Student: What is the target, and where does the binder sit on it?

Tutor: It is RadB, a DNA repair and recombination protein. A 65-residue minibinder pairs one of its strands with a RadB strand and covers the neighboring hydrophobic surface, which is bordered by charged residues. All effects on binding here are estimated from modeled structures, and none has been tested experimentally.

Student: Here is the target sequence: MIPRLATDCKGVDELLAGGIEQGTVTLVYGEAGSGKTSLALQLSREAIKTSSDSVVLFVDTEGLSLERMEQIFGDVDQDRLLLIRPSSLDDLHQTLTKKLEQHDKISLIVVDTINAYVRLSYIKNKERSERQFLEMTSILQPLAEKGDFPVFLSAQVYEKDGEIGPYFGRSLMHLSKAIIHLEKDKAPSLRHARLKKHRSLPEEGVSDFLLTGNGLE

And this is the starting binder: MRDYVSLNGGARYRERDPSADSPDGRPRISFLVIYLSAPTREDIETLLRRAPPAMRRFLERFLLP

Modelled complex:
């Protein structure tokens, strides 16, 4: 069995048979408020708890509240979290193309979100944006494999013709070995995690969790 | 809420409480927020000097050409 990084959310860990897989790209998509950022933070916390000298690289395009991060981390020391806040698709592309697999102490890479700047960049230059997105995403699975660490991507979604999907979804769905859709429920804190793709687990399994001030429960 | 130190190149970091970290009282960077704007050479040198050992090799590869 491939080693897994637990999320510390019982429902999600059960859905994933223990957590996200080492050496693979896992994609999570969902609406704002569905729990993507909190899940990314919990994975980061757990990666730090399970290693004494590794670094978590957290690429944040969403304007993560440092107060929120501290709430989720609690007493866990943040010494080994590197938070990067790119301001453009160019910055994001530069970050992800730095041959990160050569760093022998990475335990997790998070990109929250991978598709954040694409829509804005499209307005200026569609072809350049498509090329940059393809370049920076095509290296992610080899990066995870060569570096022997998980890569966690979250993605913004949009609604078209009554369907919800991630922007640039075709390429993201293709490159990712595991895909989870997070959904809000009518009940205020209740959320659903649906497994859309996995190389060894049944698709369309569903698990429930609560999104609270302390993260996913 | 802890205080953050801002650098010229759009990076900032948080120092740990010196009394908790070391007998000589010198603070260490607790974590970093880095914007990918053009960090100055001085900023890079500060980050590398103050970074925890686990981060320093990563930062060297990430911040230097």
């Amino acid at each position: 069995m491939i080693p897994r990084l637990a999320t510390d959310c019982k429902g999600v860990d059960e859905l994933l048979a223990g957590g996200i897989e080492q050496g693979t790209v896992t994609l999570v998509y969902g609406e704002a408020g569905s729990g993507k950022t909190s899940l990314a933070l919990q994975l980061s916390r757990e990666a730090i708890k399970t290693s004494s000298d590794s670094v978590v690289l957290f690429v944040d395009t969403e304007g993560l509240s440092l107060e929120r991060m501290e709430q989720i981390f609690g007493d866990v020391d943040q010494d080994r979290l590197l938070l990067i806040r790119p301001s453009s698709l160019d910055d994001l592309h530069q970050t992800l193309t730095k041959k990160l697999e050569q760093h022998d102490k990475i335990s997790l890479i998070v990109v929250d979100t991978i598709n954040a700047y694409v829509r804005l960049s499209y307005i200026k230059n569609k072809e350049r944006s498509e090329r940059q997105f393809l370049e920076m995403t095509s290296i992610l699975q080899p990066l995870a494999e060569k570096g022997d660490f998980p890569v966690f991507l979250s993605a913004q979604v949009y609604e078209k013709d009554g369907e919800i999907g991630p922007y640039f979804g075709r390429s993201l769905m293709h490159l990712s070995k595991a895909i989870i859709h997070l959904e809000k429920d009518k009940a205020p804190s209740l959320r659903h995690a649906r497994l859309k793709k996995h190389r060894s687990l049944p698709e369309e399994g569903v698990s429930d969790f609560l999104l609270t001030g302390n993260g996913l429960e | 809420m802890r205080d953050y130190v801002s650098l010229n190149g759009g990076a900032r970091y948080r120092e740990r409480d010196p009394s908790a970290d070391s007998p000589d009282g010198r603070p260490r960077i607790s974590f970093l927020v880095i914007y990918l704007s053009a960090p100055t050479r001085e900023d890079i040198e500060t980050l590398l000097r103050r970074a925890p050992p686990a981060m320093r090799r990563f930062l060297e590869r990430f911040l230097l050409p």

What happens on changing proline 52 to serine, in a binder loop?

Tutor: Computed binding goes up, making this variant the current lead. Both residues only graze the target's Asp79. Elsewhere, binder Tyr35 gains a hydrogen bond to target Arg85, so the benefit may be indirect.

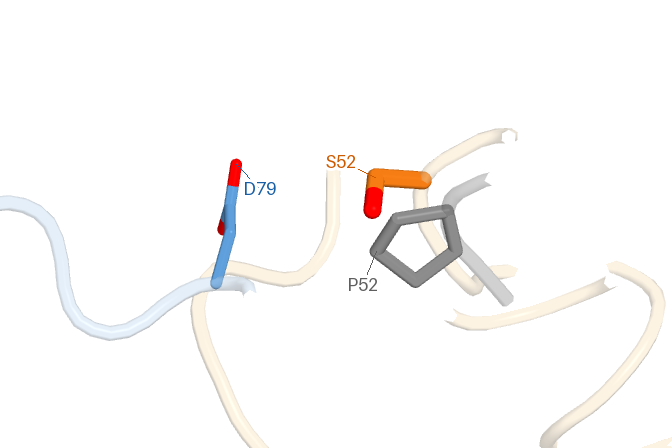
Proline 52 to serine beside target Asp79, with the old side chain gray, the new one orange and target residues blue. These views use one predicted model apiece and draw its polar contacts as dashes; the discussion ignores those that don't recur across predictions.

Student: And serine 30 to lysine, in the binder's third strand?

Tutor: Computed binding holds about level, so the lead stays. Serine's backbone hydrogen bond to target Asp79 gives way to a glancing contact, while binder Ser52 settles against that aspartate, perhaps compensating.

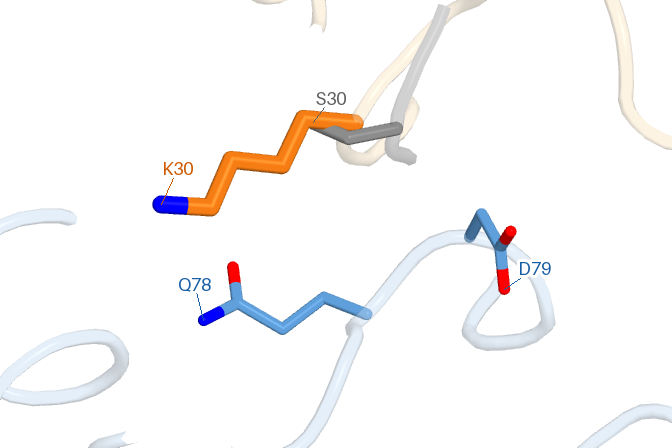
Serine 30 to lysine, with target Gln78 and Asp79.

Student: What about arginine 16 to glutamine, in a loop?

Tutor: Computed binding goes down. Arginine forms salt bridges with the target's Asp77 and Asp79, which neutral glutamine cannot do. That is the likely cause, though the variant has no reliable pose to inspect.

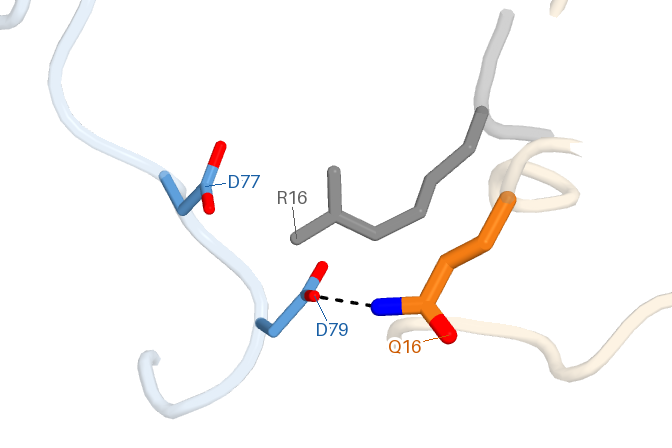
Arginine 16 to glutamine, with target Asp77 and Asp79.

Student: Further along that loop, alanine 20 to glutamate?

Tutor: It sends computed binding far down. Alanine has no lasting contact with RadB, and the variant's placement is uncertain, so contacts don't explain the loss.

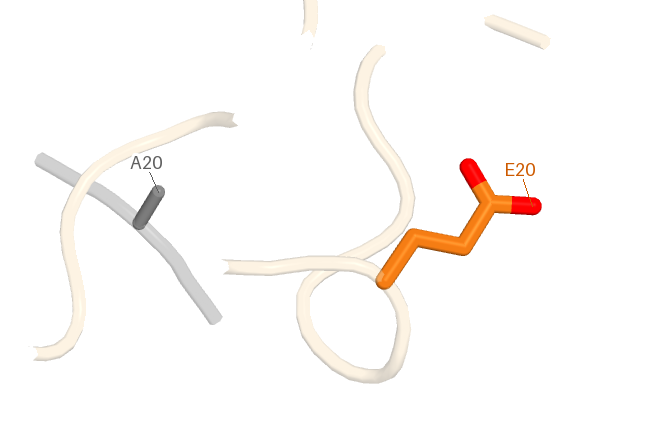
Alanine 20 to glutamate, laid onto the earlier design's pose, with no target residue close enough to draw.

Student: Suppose we combine serine 30 to alanine with a change in the second helix, alanine 54 to valine?

Tutor: Computed binding goes up, and both changes join the lead. Position 30 keeps its backbone bond to target Asp79. Where binder Ala54 touches only the target's Arg80, the larger valine also reaches its Asp53 and Ser54. Fuller packing may help, but neither change can take the credit alone.

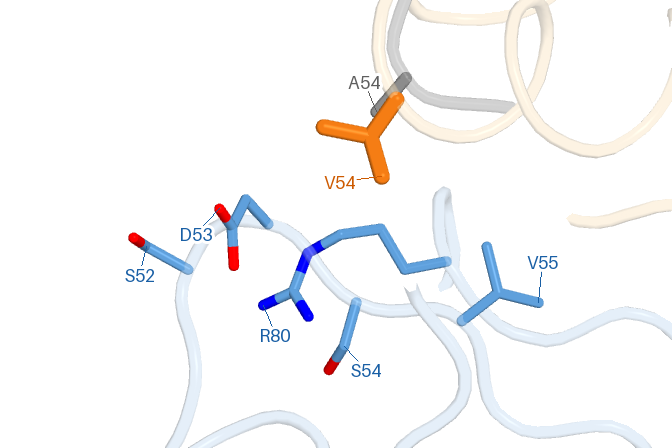
Alanine 54 to valine, with target Asp53, Ser54 and Arg80.

Student: Next door, methionine 55 to histidine?

Tutor: Computed binding goes down sharply, and no dependable pose emerges. The flexible methionine lies against the target's Val55, Arg80, Leu81 and Leu82. A rigid, polar ring probably fits that largely greasy patch poorly.

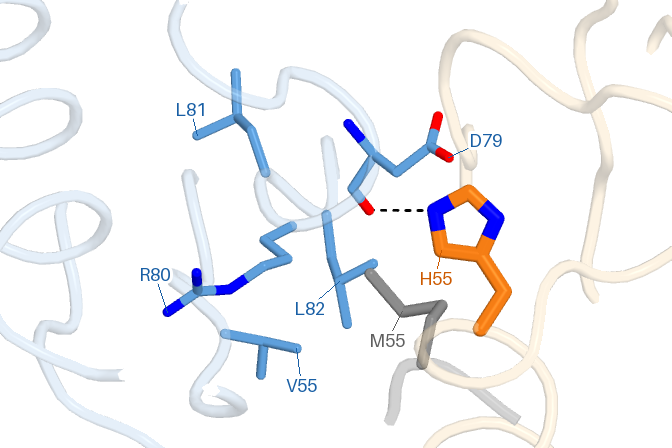
Methionine 55 to histidine, with target Val55, Arg80, Leu81 and Leu82.

Student: How does phenylalanine 31 to serine fare, in the third strand?

Tutor: Computed binding goes down a long way. The ring covers target Leu66, Met69 and Gln78, whereas serine reaches only Gln78. Its new hydrogen bond there apparently cannot replace the hydrophobic packing. Binder Arg14 also loses its links to target Glu70 and Gln78.

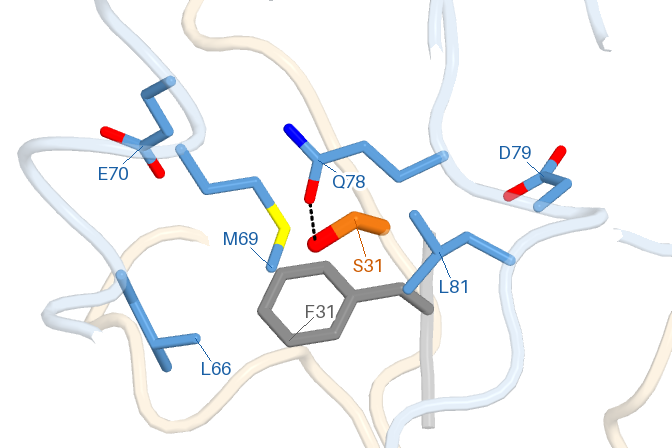
Phenylalanine 31 to serine, with target Leu66, Met69 and Gln78.

Student: What of methionine 1 to arginine at the chain's start, together with arginine 61 to leucine in the second helix?

Tutor: With that pair, computed binding goes down. Neither residue at position 1 stays in contact with RadB. Binder Arg61 rests on target His103 and forms a salt bridge with Asp104, and leucine does neither. That makes position 61 the likelier cause, although the changes aren't separated.

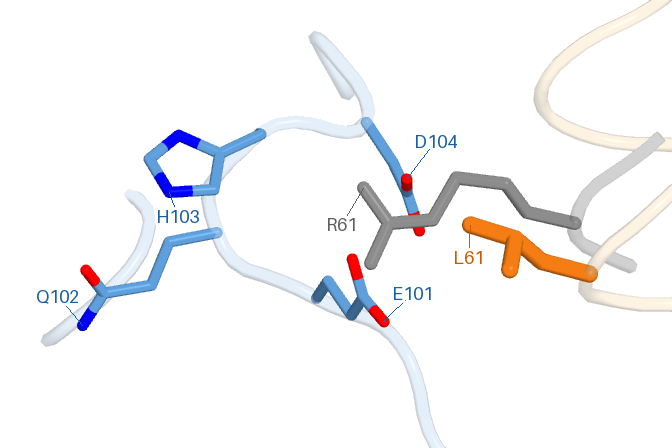
Arginine 61 to leucine, with target His103 and Asp104.

Student: In the same helix, what does phenylalanine 58 to asparagine do?

Tutor: It takes computed binding steeply down. Phenylalanine nestles against the target's Val55, Leu82, His103 and Ile106. A small polar amide is probably a poor cover for this mostly hydrophobic surface, though the variant cannot be placed with confidence.

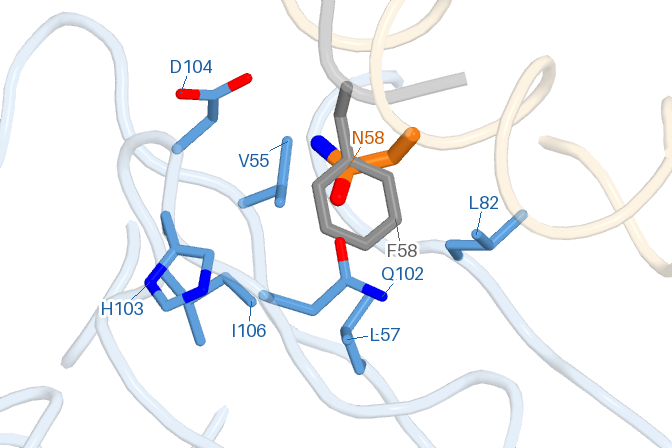
Phenylalanine 58 to asparagine, with target Val55, Leu82, His103 and Ile106.

Student: And leucine 36 to glutamate, in the loop after the third strand?

Tutor: Computed binding goes up, giving a new lead. Leucine lies against target Ile84 and Thr95. Glutamate instead touches the target's Pro86, hydrogen-bonds to Ser87 and makes a backbone bond with Arg85. It also sits near the target's like-charged Asp91, so the gain need not come from its charge.

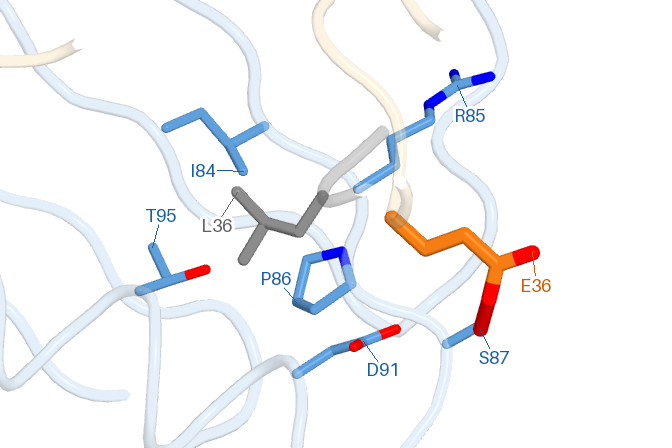
Leucine 36 to glutamate, with target Ile84, Arg85, Pro86, Ser87, Asp91 and Thr95.

Student: One residue earlier, in the strand itself, tyrosine 35 to asparagine?

Tutor: Here computed binding goes down heavily. Tyrosine lies along target Arg85, which the shorter asparagine only brushes. The broad ring likely gives arginine's long side chain a surface to rest on. Binder Met55 picks up contact with target Leu81, apparently too little to compensate.

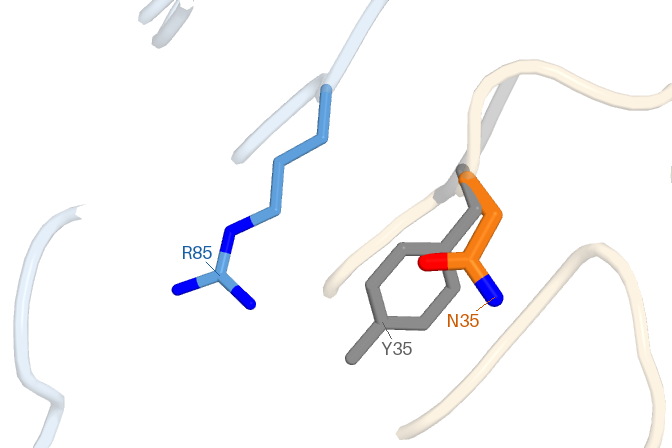
Tyrosine 35 to asparagine, with target Arg85.

Student: Back in the second helix, how about valine 54 to threonine?

Tutor: Computed binding goes down. Threonine has a similar shape, still touches target Asp53, Ser54 and Arg80, and even adds a hydrogen bond to Asp53, so the contacts offer no clear explanation. Perhaps pulling its hydroxyl away from water costs more than that bond returns.

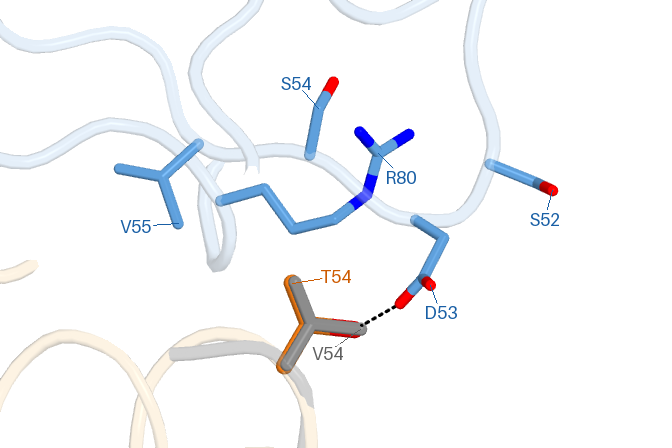
Valine 54 to threonine, with target Asp53, Ser54 and Arg80.

Student: What follows from arginine 14 to glutamine, in the second strand?

Tutor: That drives computed binding far down. Arginine makes a salt bridge with target Glu70 and a hydrogen bond to Gln78. Glutamine manages only a hydrogen bond to Glu70, suggesting that both charge and reach matter here.

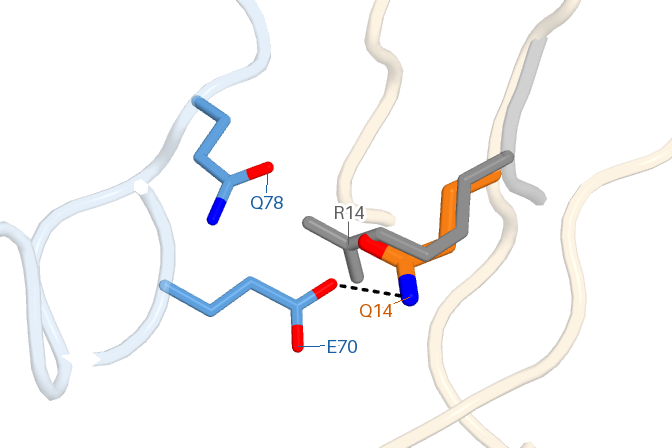
Arginine 14 to glutamine, with target Glu70 and Gln78.

Student: And proline 39 to leucine, in a loop?

Tutor: Computed binding goes up, and this variant becomes the current lead. Neither residue keeps contact with RadB, but binder Phe62 now reaches target Leu57. Removing proline's backbone constraint may let the helix settle differently, though that is only an inference.

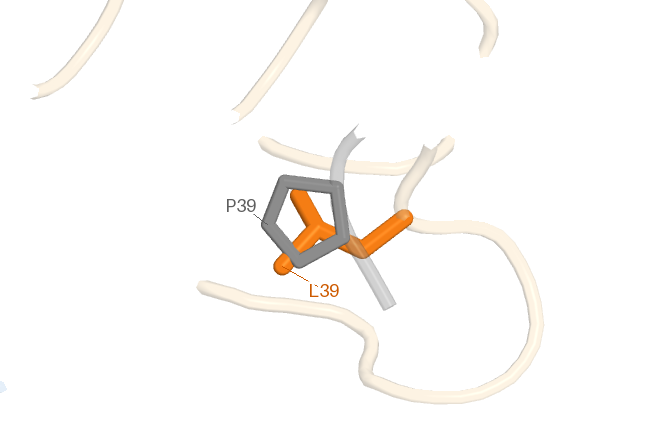
Proline 39 to leucine, with no target residue close enough to draw.

Student: Returning to the third strand, alanine 30 to asparagine?

Tutor: With asparagine, computed binding goes down, so alanine stays. Both make the same backbone hydrogen bond with target Asp79, and the contacts leave the difference unexplained.

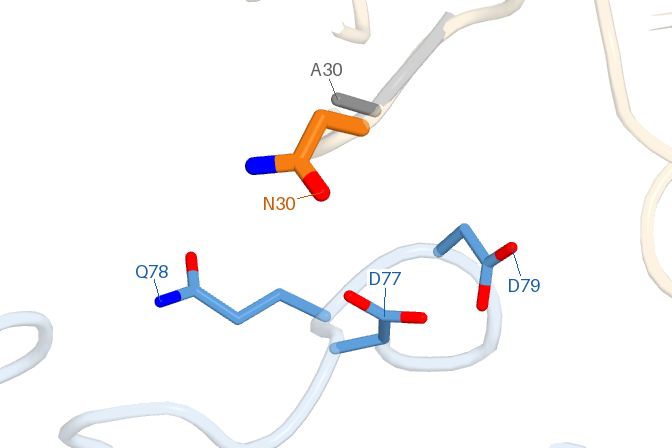
Alanine 30 to asparagine, with target Asp77, Gln78 and Asp79.

Student: What if arginine 14 to tyrosine comes with a loop change, serine 37 to glycine?

Tutor: Computed binding goes down by a wide margin. Tyrosine loses arginine's links to target Glu70 and Gln78, and glycine loses serine's faint touch on target Ser87 and Asp91. Binder Glu36 also gives up its contact with target Ile84 and its hydrogen bond to Thr95. The glutamine variant suggests that losing Arg14 could suffice, but glycine may contribute.

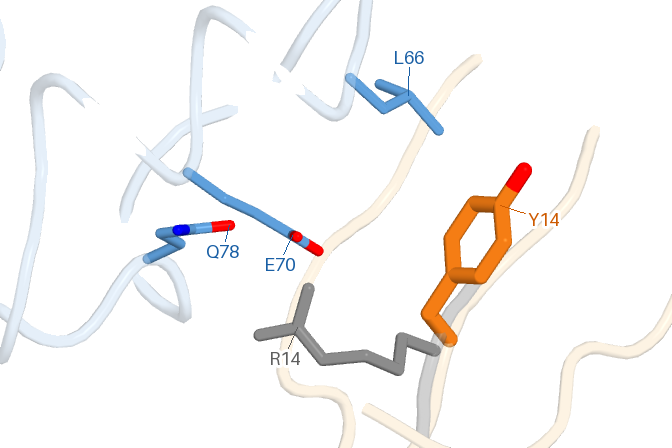
Arginine 14 to tyrosine, with target Leu66, Glu70 and Gln78.

Student: How does glutamate 36 to glycine compare?

Tutor: Computed binding is about unchanged, and the lead keeps glutamate. In the current lead, that side chain rests on target Ile84 and Thr95 and hydrogen-bonds to Thr95, a different arrangement from before. Glycine makes just a backbone bond with target Arg85, while binder Arg16 loses its salt bridge to target Asp77. Binder Ser52 and Met55 gain contacts with target Asp79 and Leu81, respectively. Glutamate's side chain therefore seems dispensable, and its earlier gain may owe more to removing leucine.

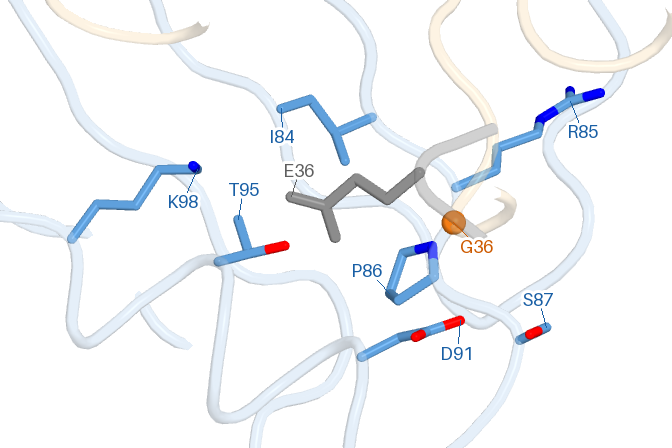
Glutamate 36 to glycine, with target Ile84, Arg85 and Thr95.

Student: Which design comes out best overall?

Tutor: The one carrying serine 30 to alanine, leucine 36 to glutamate, proline 39 to leucine, proline 52 to serine and alanine 54 to valine. Its computed binding is far above the starting binder's, and its interface is predicted with confidence.

Its sequence is: MRDYVSLNGGARYRERDPSADSPDGRPRIAFLVIYESALTREDIETLLRRASPVMRRFLERFLLP

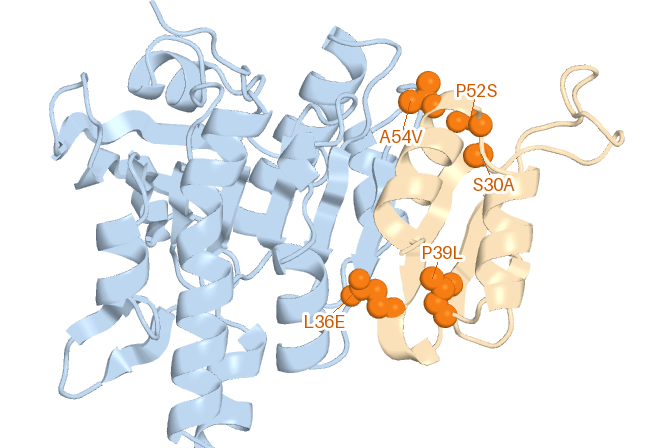
The final complex, with the target pale blue, the binder pale orange and side chains that differ from the start as orange spheres.

Student: So what does RadB want from a binder?

Tutor: The predictions favor a strand whose backbone, at binder positions 30, 32 and 34, pairs with target Asp79, Leu83 and Arg85. They favor aromatic rings along it, with binder Phe31 over target Leu66 and Met69, and binder Tyr35 against target Arg85. From the helix, binder Met55, Phe58, Leu59 and Phe62 cover the hydrophobic surface around target Leu82, with nonpolar valine at position 54 on the rim.

Positive charge is favored opposite the acidic border: binder Arg14 at target Glu70, binder Arg16 at target Asp77 and Asp79, and less certainly binder Arg61 near target His103 and Asp104. In the binder's loops, leucine at 39 and serine at 52 are preferred to proline, while position 36 does about as well with glycine as with glutamate.

The predictions argue against polar replacements at binder positions 31, 35, 54, 55 and 58, and against neutralizing Arg14 or Arg16. They also disfavor asparagine at 30 and glutamate at 20, for reasons the contacts don't reveal.